# An antibody Fv against a Methanobrevibacter DUF2283 protein

The target was a DUF2283 domain-containing protein from Methanobrevibacter.

Target sequence: MRENDSQEVIYRYDYLSDTLGIKVTRNFKYDETIEMDDGILLDFDTDGIPVSLEILDASKRFDLDNGSLKNIICLKADICVDKKLISINATIGVLIDDIENKQIFQSHASNYAKIPEISTQLALA

Starting Fv, with heavy (HC) and light (LC) chains each numbered sequentially: VH: QVQLQESGPGLVKPSQTLSLTCSFSGFSDLLSFFSLGWIRQPSGKGLEWLAHIDDFNNPNYNPSLKSRLTISKDTSKNQVSLKITSVTAADTAVYFCAHWMQHVRIFDYWGQGTLVTVSS VL: DIQMTQSTSSLSASVGDRVTITCRASQSVSNLVNWYQQKPGKAVKLLIYYSKRLLSGVPSRFSGSGSGTDYTLTISSLQQEDFATYFCQQSLKVLYTFGQGTKLEIK

In silico complex, binder last:
């Protein structure tokens, strides 16, 4: 299994679509999108490295208001691709009344596209 | 507020180069996630994607038109430009600038469009 | 290249009608289908993305459905302002192909 170091990301919350986008800060050549669980999209570059994550219906999924999603203070997503399965384990932290509130989510998909095995982390700097 | 406005020549003669400009605003806090693209519509016909350019200035072109197309972005002027060489009457259309969100793969904001007619 | 076919080029309907517009992809597009509304002299508007997600601010009478190759846009109770041309689009692969459009006309 290939391992890739933690990749620095930026994020954008789009109010109109209620979508949280997360992407690496490095330049990459997009290759393929995998639909994870309903409403979660994972993008890979041409080397099979995860480079971006899109979470649809984000305010409903995390039970957070739209304002909180514009001010994320912590974001880490561990992504593991093995021969049969793609897994995401992620934490998103926001401040509510000066207290960090963390939401954890997990998502899975079949590795039907036969993406090469890799383990990596996406994280805010 | 996101705003897109196309500017073009209105009338172009066959064999000339068509130059289009899109002025954009309202994206300043989101520059790293935006792409701008060009879509055209001949009169009474459907929509055809031409090109878009991402936040790293990587262009992506409609393969059937790639040899004639050049897209570029001038961030200091908040403008994206498209050039189409060797135009014919088949290039007569309304040309739209549109904002592409790569991660959701949508054109979420469109300009009003500008008509370009290719005629002798 | 992925083709998107809207078999009906125009529909006539009355205010209050339920209207369904269909779109077929030449291959599976993994629910990466968008629906757009175009009125003469107006900017094109996105209505629905990811086959069924309603963009904020779009009236709830609009809905999308489908999977694989077959997708639909439904207007549950047609309003005067809904007379327009509607385009589907696959957003999986270049060319990000649009359907030919379905013009919805007042009866």
């Amino acid at each position: 299994m290939r391992e890739n170091d933690s990749q620095e990301v930026i994020y954008r919350y789009d109010y109109l679509s209620d979508t949280l986008g997360i992407k690496v800060t490095r330049n990459f050549k997009y290759d393929e999108t995998i639909e994870m669980d309903d409403g979660i999209l994972l993008d890979f570059d041409t080397d099979g490295i995860p480079v971006s994550l899109e979470i649809l219906d984000a305010s409903k999924r995390f039970d957070l208001d739209n304002g909180s999603l514009k001010n994320i203070i912590c974001l880490k997503a561990d992504i593991c691709v093995d021969k049969k399965l793609i897994s995401i384990n992620a934490t998103i932290g926001v401040l509510i009344d000066d207290i960090e509130n963390k939401q954890i989510f997990q998502s899975h998909a079949s590795n039907y596209a036969k993406i090469p095995e890799i383990s990596t982390q996406l994280a805010l700097a | 507020q996101v705003q897109l406005q196309e500017s073009g020549p209105g009338l172009v003669k066959p064999s000339q180069t068509l130059s289009l400009t899109c002025s954009f605003s309202g994206f300043s806090d989101l520059l790293s996630f935006f792409s701008l693209g060009w879509i055209r519509q001949p009169s009474g016909k459907g929509l055809e994607w031409l090109a878009h350019i991402d936040d790293f200035n990587n262009p992506n072109y409609n393969p059937s038109l790639k040899s004639r197309l050049t897209i570029s972005k001038d961030t200091s002027k908040n403008q994206v430009s498209l050039k189409i060489t060797s135009v014919t009457a088949a290039d007569t259309a309304v040309y739209f600038c549109a904002h592409w969100m790569q991660h959701v793969r949508i054109f979420d904001y469109w300009g009003q469009g500008t008509l370009v007619t290719v005629s002798s | 290249d992925i083709q998107m076919t809207q078999s009906t080029s125009s529909l006539s309907a009355s205010v209050g009608d339920r209207v369904t517009i269909t779109c077929r992809a030449s291959q599976s597009v993994s629910n990466l289908v968008n629906w757009y509304q175009q009125k003469p002299g107006k900017a094109v508007k996105l209505l629905i993305y990811y086959s069924k997600r309603l963009l904020s601010g779009v009236p709830s009478r609009f809905s999308g459905s489908g999977s694989g190759t077959d997708y639909t846009l439904t207007i549950s109770s047609l309003q005067q302002e809904d007379f327009a041309t509607y385009f589907c689009q696959q957003s999986l692969k270049v060319l990000y192909t649009f359907g030919q459009g379905t013009k919805l006309e007042i009866k």

All structures and outcomes described here were predicted by computation, and none was tested in the laboratory.

## The first loop of each antibody chain

The HC Leu30Trp variant was predicted to bind the target more avidly than the starting design, and it became the parent sequence, the basis for further substitutions. In CDR-H1, the leucine had rested against target Arg12. The tryptophan found no lasting partner, but neighbouring HC Asp29 gained a salt bridge to that arginine. The benefit may therefore have been indirect, arising from an adjustment of the loop.

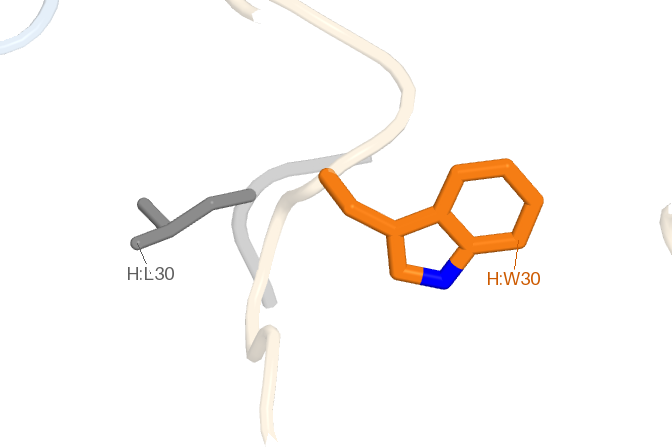
HC Leu30Trp is shown with the old binder laid onto the new pose, the old side chain gray and the new one orange; target residues, blue in other close-ups, are too distant to be drawn. The close-ups each come from a single predicted structure, whose polar contacts are dashed; the discussion ignores those that don't recur across predictions.

The computed effect of LC Ser30Glu on binding, judged against the parent sequence, was a reduction, and the substitution was dropped. This CDR-L1 serine had only grazed target Glu35. The longer glutamate hydrogen-bonded to target Tyr112 but also pressed against Glu35, bringing like charges together. Although LC Leu32 gained contact with target Leu41, the HC Asp29 salt bridge was lost. Repulsion probably contributed to the decline.

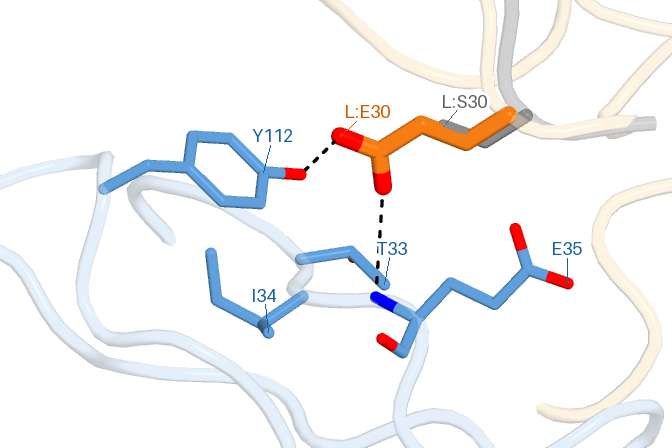
LC Ser30Glu is shown with target Thr33, Ile34, Glu35 and Tyr112.

## Contacts along the target's strands

For the HC Phe33Trp + LC Asn31Arg + LC Leu92Ala variant, the predicted affinity improved greatly, and all three substitutions entered the parent sequence. The CDR-H1 tryptophan covered much the same surface as the phenylalanine, lying on target Ile10, Tyr11, Arg12, Gly21 and Lys23. In CDR-L1, where asparagine had scarcely reached target Glu35, arginine formed salt bridges with Glu35 and Asp38. In CDR-L3, the leucine's faint contacts with target Tyr30 and Thr33 gave way to hydrogen bonds from the alanine's backbone.

Elsewhere, HC His103 gained a hydrogen bond to target Asp14, while HC Met101 left that residue and LC Tyr49 lost its bond to target Ser17. A broader ring, a complementary charge and a closer backbone approach were all plausible benefits, but their contributions could not be separated.

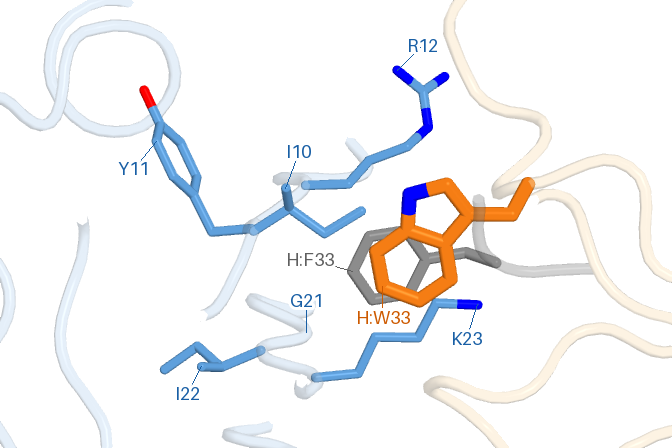
HC Phe33Trp is shown with target Ile10, Tyr11, Arg12, Gly21, Ile22 and Lys23.

The LC Val94Leu variant, built from this parent sequence, was modelled as much the weaker binder and was discarded. Both side chains lay against target Tyr30, but with leucine the CDR-L3 main chain lost its hydrogen bond to the main chain of target Asp31. Heavy-chain contacts also rearranged, and HC His103 lost its bond to target Asp14. Valine branches close to the backbone and favors extended conformations, so it may have held this segment in a shape suited to pairing with the target strand.

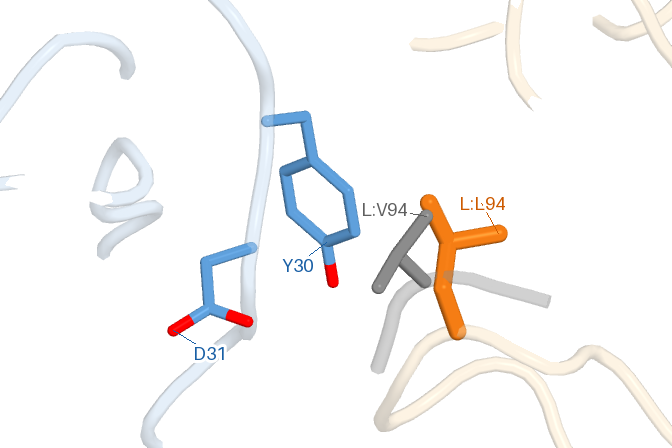
LC Val94Leu is shown with target Tyr30 and Asp31.

The HC Leu31Met + HC Asp54Leu + LC Tyr50Leu variant was expected to bind far less avidly than the parent sequence and was not kept. HC position 31 lost a backbone hydrogen bond to target Arg12, and HC position 54 lost a salt bridge to target Lys23. In CDR-L2, the tyrosine had spanned target Glu35, Gly39, Leu41 and Leu56, hydrogen-bonding to Glu35 and the Gly39 backbone. Leucine, shorter and without a hydroxyl, reached only Leu41. Each substitution removed a polar interaction, so none could be blamed alone.

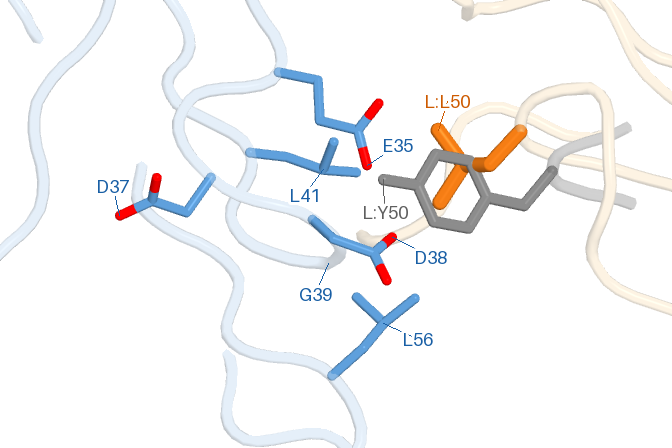
LC Tyr50Leu is shown with target Glu35, Asp37, Asp38, Gly39, Leu41 and Leu56.

## The second heavy-chain loop

The predicted effect of HC Asn58Ser on binding was neutral, and the parent sequence stood. The asparagine had leaned on Asn27 in a target loop, whereas the shorter serine merely brushed Asn27 and Phe28. LC Ser30 gained contact with target Glu35, and the bond between HC His103 and target Asp14 disappeared. Neither that bond nor the asparagine's contact seemed indispensable.

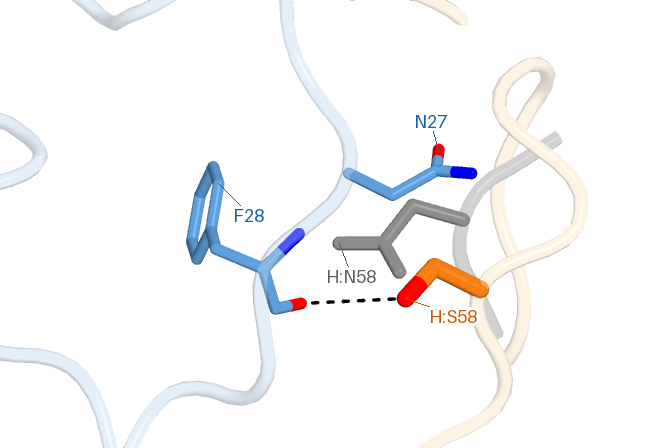
HC Asn58Ser is shown with target Asn27 and Phe28.

For the HC Asp55Leu variant, the computed affinity declined, and the aspartate was retained. Neither residue made a persistent contact with the target. Nearby HC Asn58 lost its hold on target Asn27, but weakening that contact had just been tolerated, so the contacts did not explain the result.

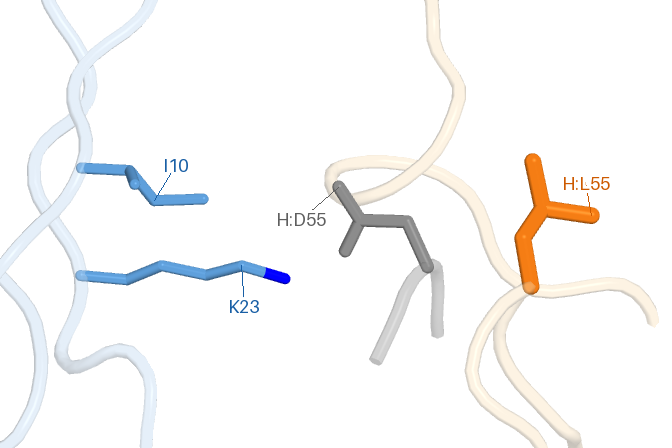
HC Asp55Leu is shown with target Ile10 and Lys23.

## CDR-L1 opposite target Thr33 and Leu41

The LC Leu32Phe variant was built from the same parent sequence, was predicted to be a far weaker binder, and was set aside. Phenylalanine touched target Thr33 and Leu41, just as leucine had. The differences appeared at a distance: HC Phe56 moved from target Ile10 to Arg26, HC Asn58 left target Asn27, and HC His103 lost its bond to target Asp14. The larger, rigid ring may have altered how the Fv sat on the target.

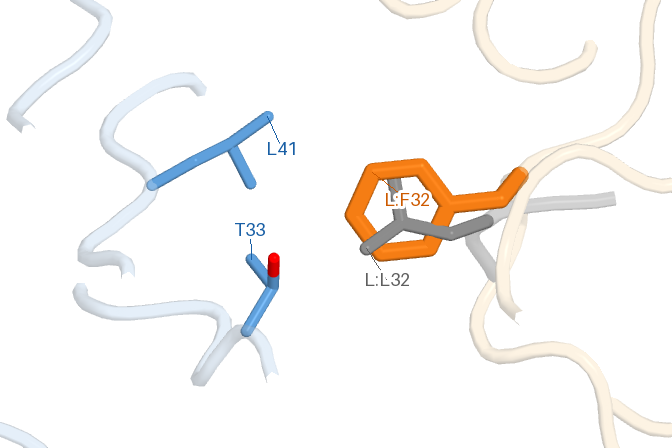
LC Leu32Phe is shown with target Thr33 and Leu41.

The LC Leu32Arg variant was predicted to bind much less avidly than the parent sequence, so leucine stayed. Arginine made only glancing contact with target Thr33 and Leu41, and the Fv shifted on the target. A long, charged side chain presumably suited this small, largely nonpolar patch poorly. Taken with the phenylalanine result, this suggested that both the size and the hydrophobicity of leucine mattered.

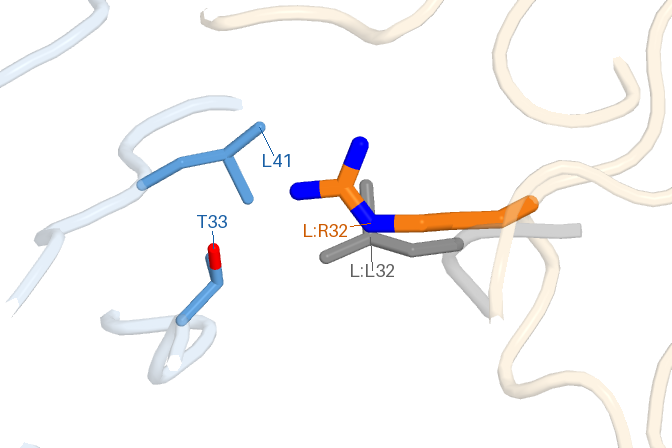
LC Leu32Arg is shown with target Thr33 and Leu41.

## Aspartates in CDR-H1 and CDR-H2

The modelled effect of HC Asp29Leu on binding was a large reduction, and the substitution was rejected. In this parent sequence the aspartate only skimmed target Arg12; leucine made no lasting contact, and no other contacts changed. Loss of attraction to the arginine or a change in loop shape was conceivable, but the contacts did not account for so large a penalty.

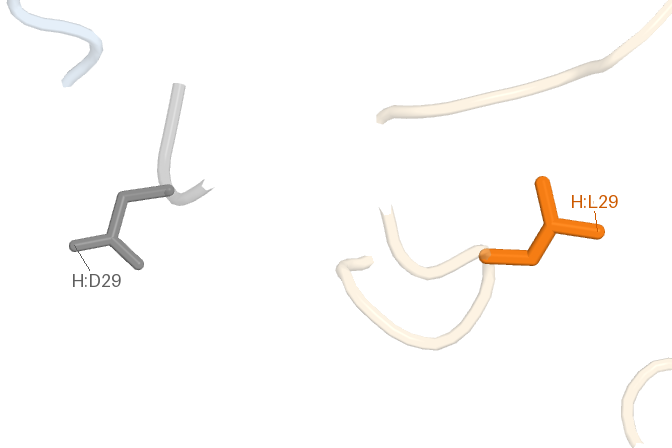
HC Asp29Leu is shown with the old binder laid onto the new pose and no target residue near enough to be drawn.

For the HC Asp55Gly variant, the predicted affinity held steady, and the parent sequence was unchanged. Glycine, like aspartate, did not engage the target, and HC Phe56 lost contact with target Ile10 at no evident cost. The negative charge thus appeared dispensable. The earlier penalty for leucine at this position more likely reflected its bulk or hydrophobicity.

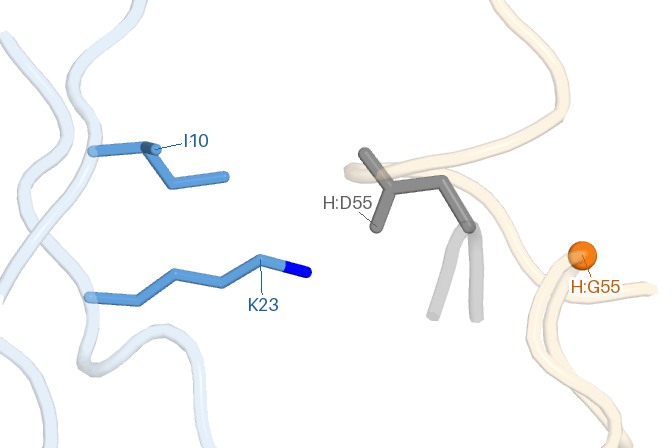
HC Asp55Gly is shown with target Ile10 and Lys23.

## CDR-H3 and the surrounding loops

The HC His103Ile variant, built from the parent sequence, was computed to be the stronger binder and replaced it. The CDR-H3 histidine had contacted target Asp14 and Thr19, with a hydrogen bond to Asp14. Isoleucine gave up that bond but settled across target Arg12, Asp14, Thr19, Leu20 and Gly21, and HC Met101 regained contact with Asp14. A close nonpolar fit over these strands was apparently worth more than the polar bond.

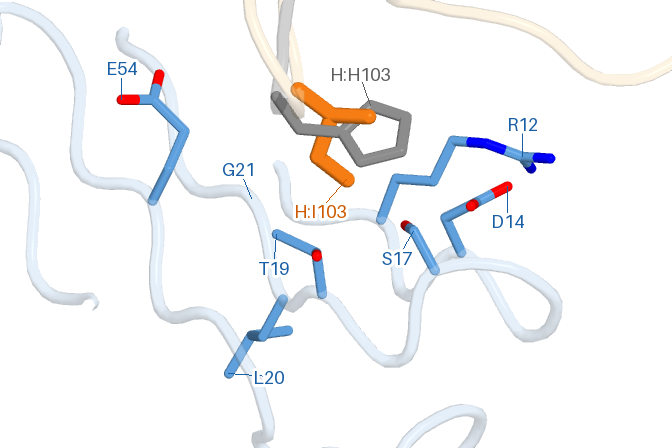
HC His103Ile is shown with target Arg12, Asp14, Ser17, Thr19, Leu20, Gly21 and Glu54.

The HC Ile103Pro + LC Tyr50Leu + LC Tyr96Phe variant was expected to bind far less avidly than the new parent sequence and went no further. Proline left the patch that isoleucine had covered and touched only target Glu54, while adjacent HC Gln102 lost its hydrogen bond to target Ser52. LC Leu50 again kept only the contact with target Leu41. LC Phe96 lay against target Tyr30 as the tyrosine had. The contacts pointed to the first two substitutions, although neither was tested alone.

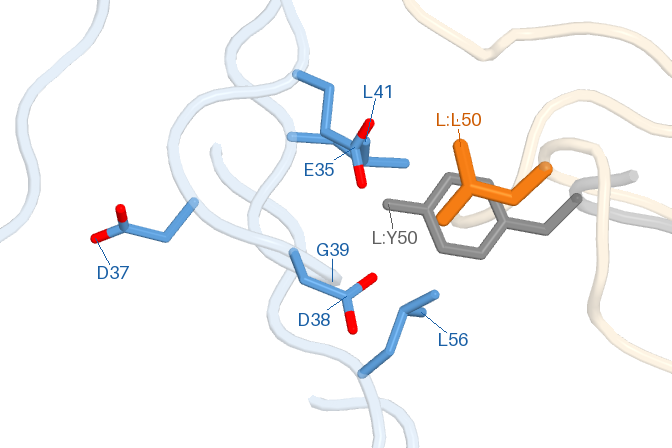
LC Tyr50Leu is shown with target Glu35, Asp37, Asp38, Gly39, Leu41 and Leu56.

The predicted effect of HC Asp29Ile + HC Ser32Asp + HC Arg105Lys was neutral, and the set was not adopted. HC Arg105 had hydrogen-bonded to target Tyr30 and Thr33 and formed a salt bridge with Asp43. Lysine lost the hydrogen bonds but paired with both Asp43 and Glu54, so a positive charge still met this acidic region. HC position 32 remained in marginal contact with target Arg12, and HC position 29 had no stable partner before or after. Given the earlier cost of HC Asp29Leu, that penalty may have depended on the leucine or on its parent sequence, or a similar one may have been offset here.

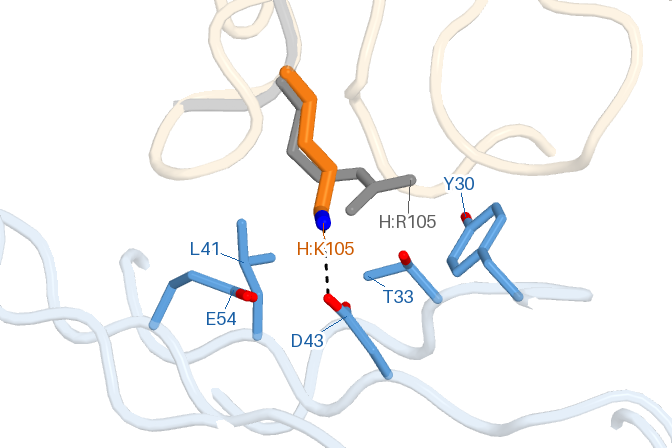
HC Arg105Lys is shown with target Tyr30, Thr33, Leu41, Asp43 and Glu54.

## The heavy chain near target Phe28 and Arg12

For HC Asn58Ser, now made in the parent sequence carrying HC Ile103, the computed affinity held steady, and asparagine was kept. Here the asparagine both touched target Asn27 and hydrogen-bonded to the backbone of Phe28, whereas serine hardly reached Asn27. These contacts with the target loop again seemed to contribute little.

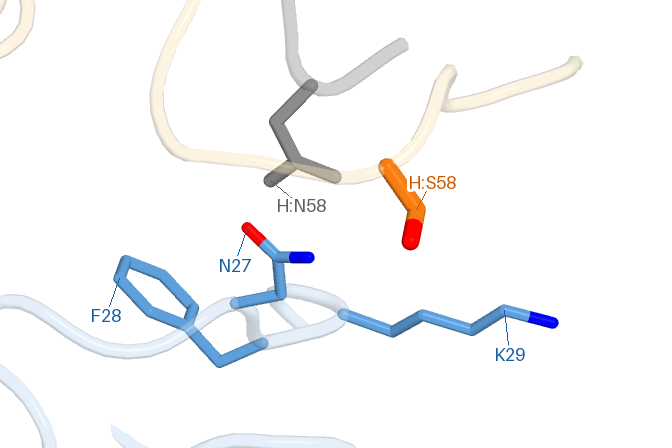
HC Asn58Ser is shown with target Asn27, Phe28 and Lys29.

The HC Asn60Ser variant was modelled as neither a stronger nor a weaker binder than the parent sequence and was not carried forward. This CDR-H2 asparagine had made only slight contact with target Phe28, Lys29 and Tyr30, and serine made none that persisted. There was probably little to lose at so peripheral a position.

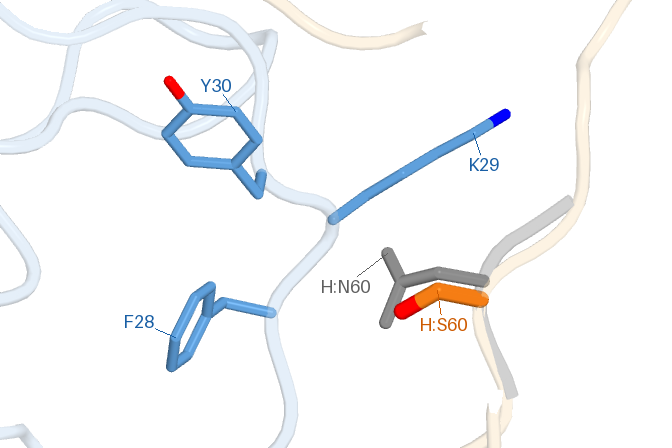
HC Asn60Ser is shown with target Phe28, Lys29 and Tyr30.

The HC Trp30Ser variant was predicted to bind about as well as the parent sequence, which kept its tryptophan. The large ring had only grazed target Arg12. Serine hydrogen-bonded to it, and the backbone of HC Ser32 gained a bond to target Lys23. These bonds may have compensated for the ring, or the original gain at this position may have come mainly from removing leucine.

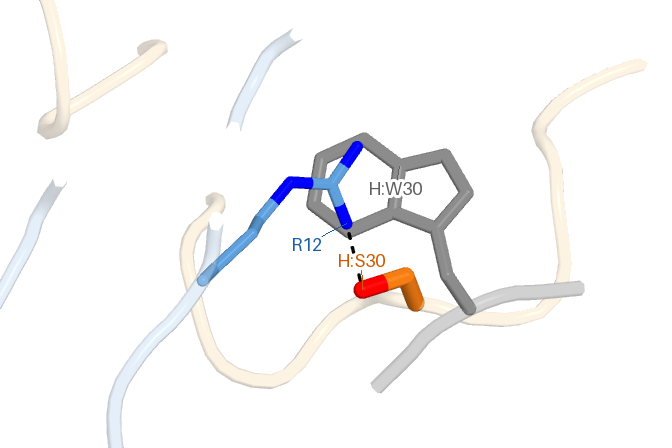
HC Trp30Ser is shown with target Arg12.

## The interface as a whole

The best design was HC Leu30Trp + HC Phe33Trp + HC His103Ile + LC Asn31Arg + LC Leu92Ala. It was predicted to bind far better than the starting Fv, and its interface was modelled with confidence.

Final sequence: VH: QVQLQESGPGLVKPSQTLSLTCSFSGFSDWLSWFSLGWIRQPSGKGLEWLAHIDDFNNPNYNPSLKSRLTISKDTSKNQVSLKITSVTAADTAVYFCAHWMQIVRIFDYWGQGTLVTVSS VL: DIQMTQSTSSLSASVGDRVTITCRASQSVSRLVNWYQQKPGKAVKLLIYYSKRLLSGVPSRFSGSGSGTDYTLTISSLQQEDFATYFCQQSAKVLYTFGQGTKLEIK

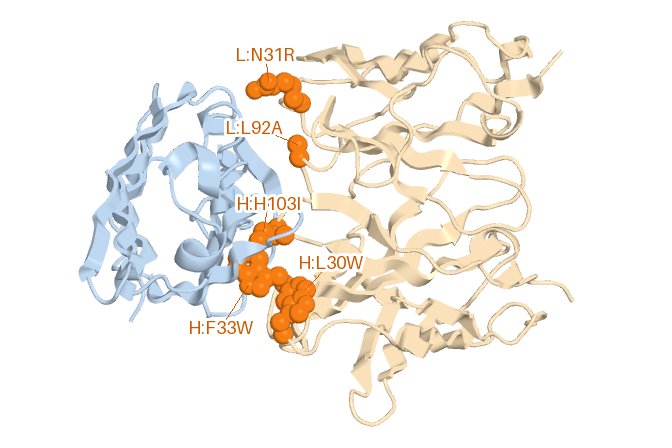
The whole final complex is shown with the target pale blue, the binder pale orange and the side chains that differ from the start as orange spheres.

On the heavy chain, the predictions favored nonpolar coverage of the target strands around Arg12 and Gly21, supplied by HC Ile103 and HC Trp33. A positive residue at HC 105 complemented target Asp43. On the light chain, the favored design met target Glu35, Asp38 and Asp57 with LC Arg31 and LC Arg53, while LC Tyr50 provided both a ring and hydrogen bonds. Leucine was preferred at LC 32, and the compact LC Ala92 and LC Val94 accompanied backbone pairing with target Thr33 and Asp31. Support for HC Trp33, LC Arg31, LC Tyr50 and LC Ala92 came only from combined substitutions, and LC Arg53 was never varied.

The predictions disfavored an acidic residue at LC 30 beside target Glu35, a bulkier or charged residue at LC 32, and leucine at LC 94, HC 29 or HC 55. They also went against the combinations that removed LC Tyr50 along with HC Asp54 or HC Ile103. Small residues were tolerated at HC 30, 55, 58 and 60. Overall, they favored a binder that fitted the target's strands closely, preserved the backbone hydrogen bonds of CDR-L3 and brought positive charge to the acidic patches.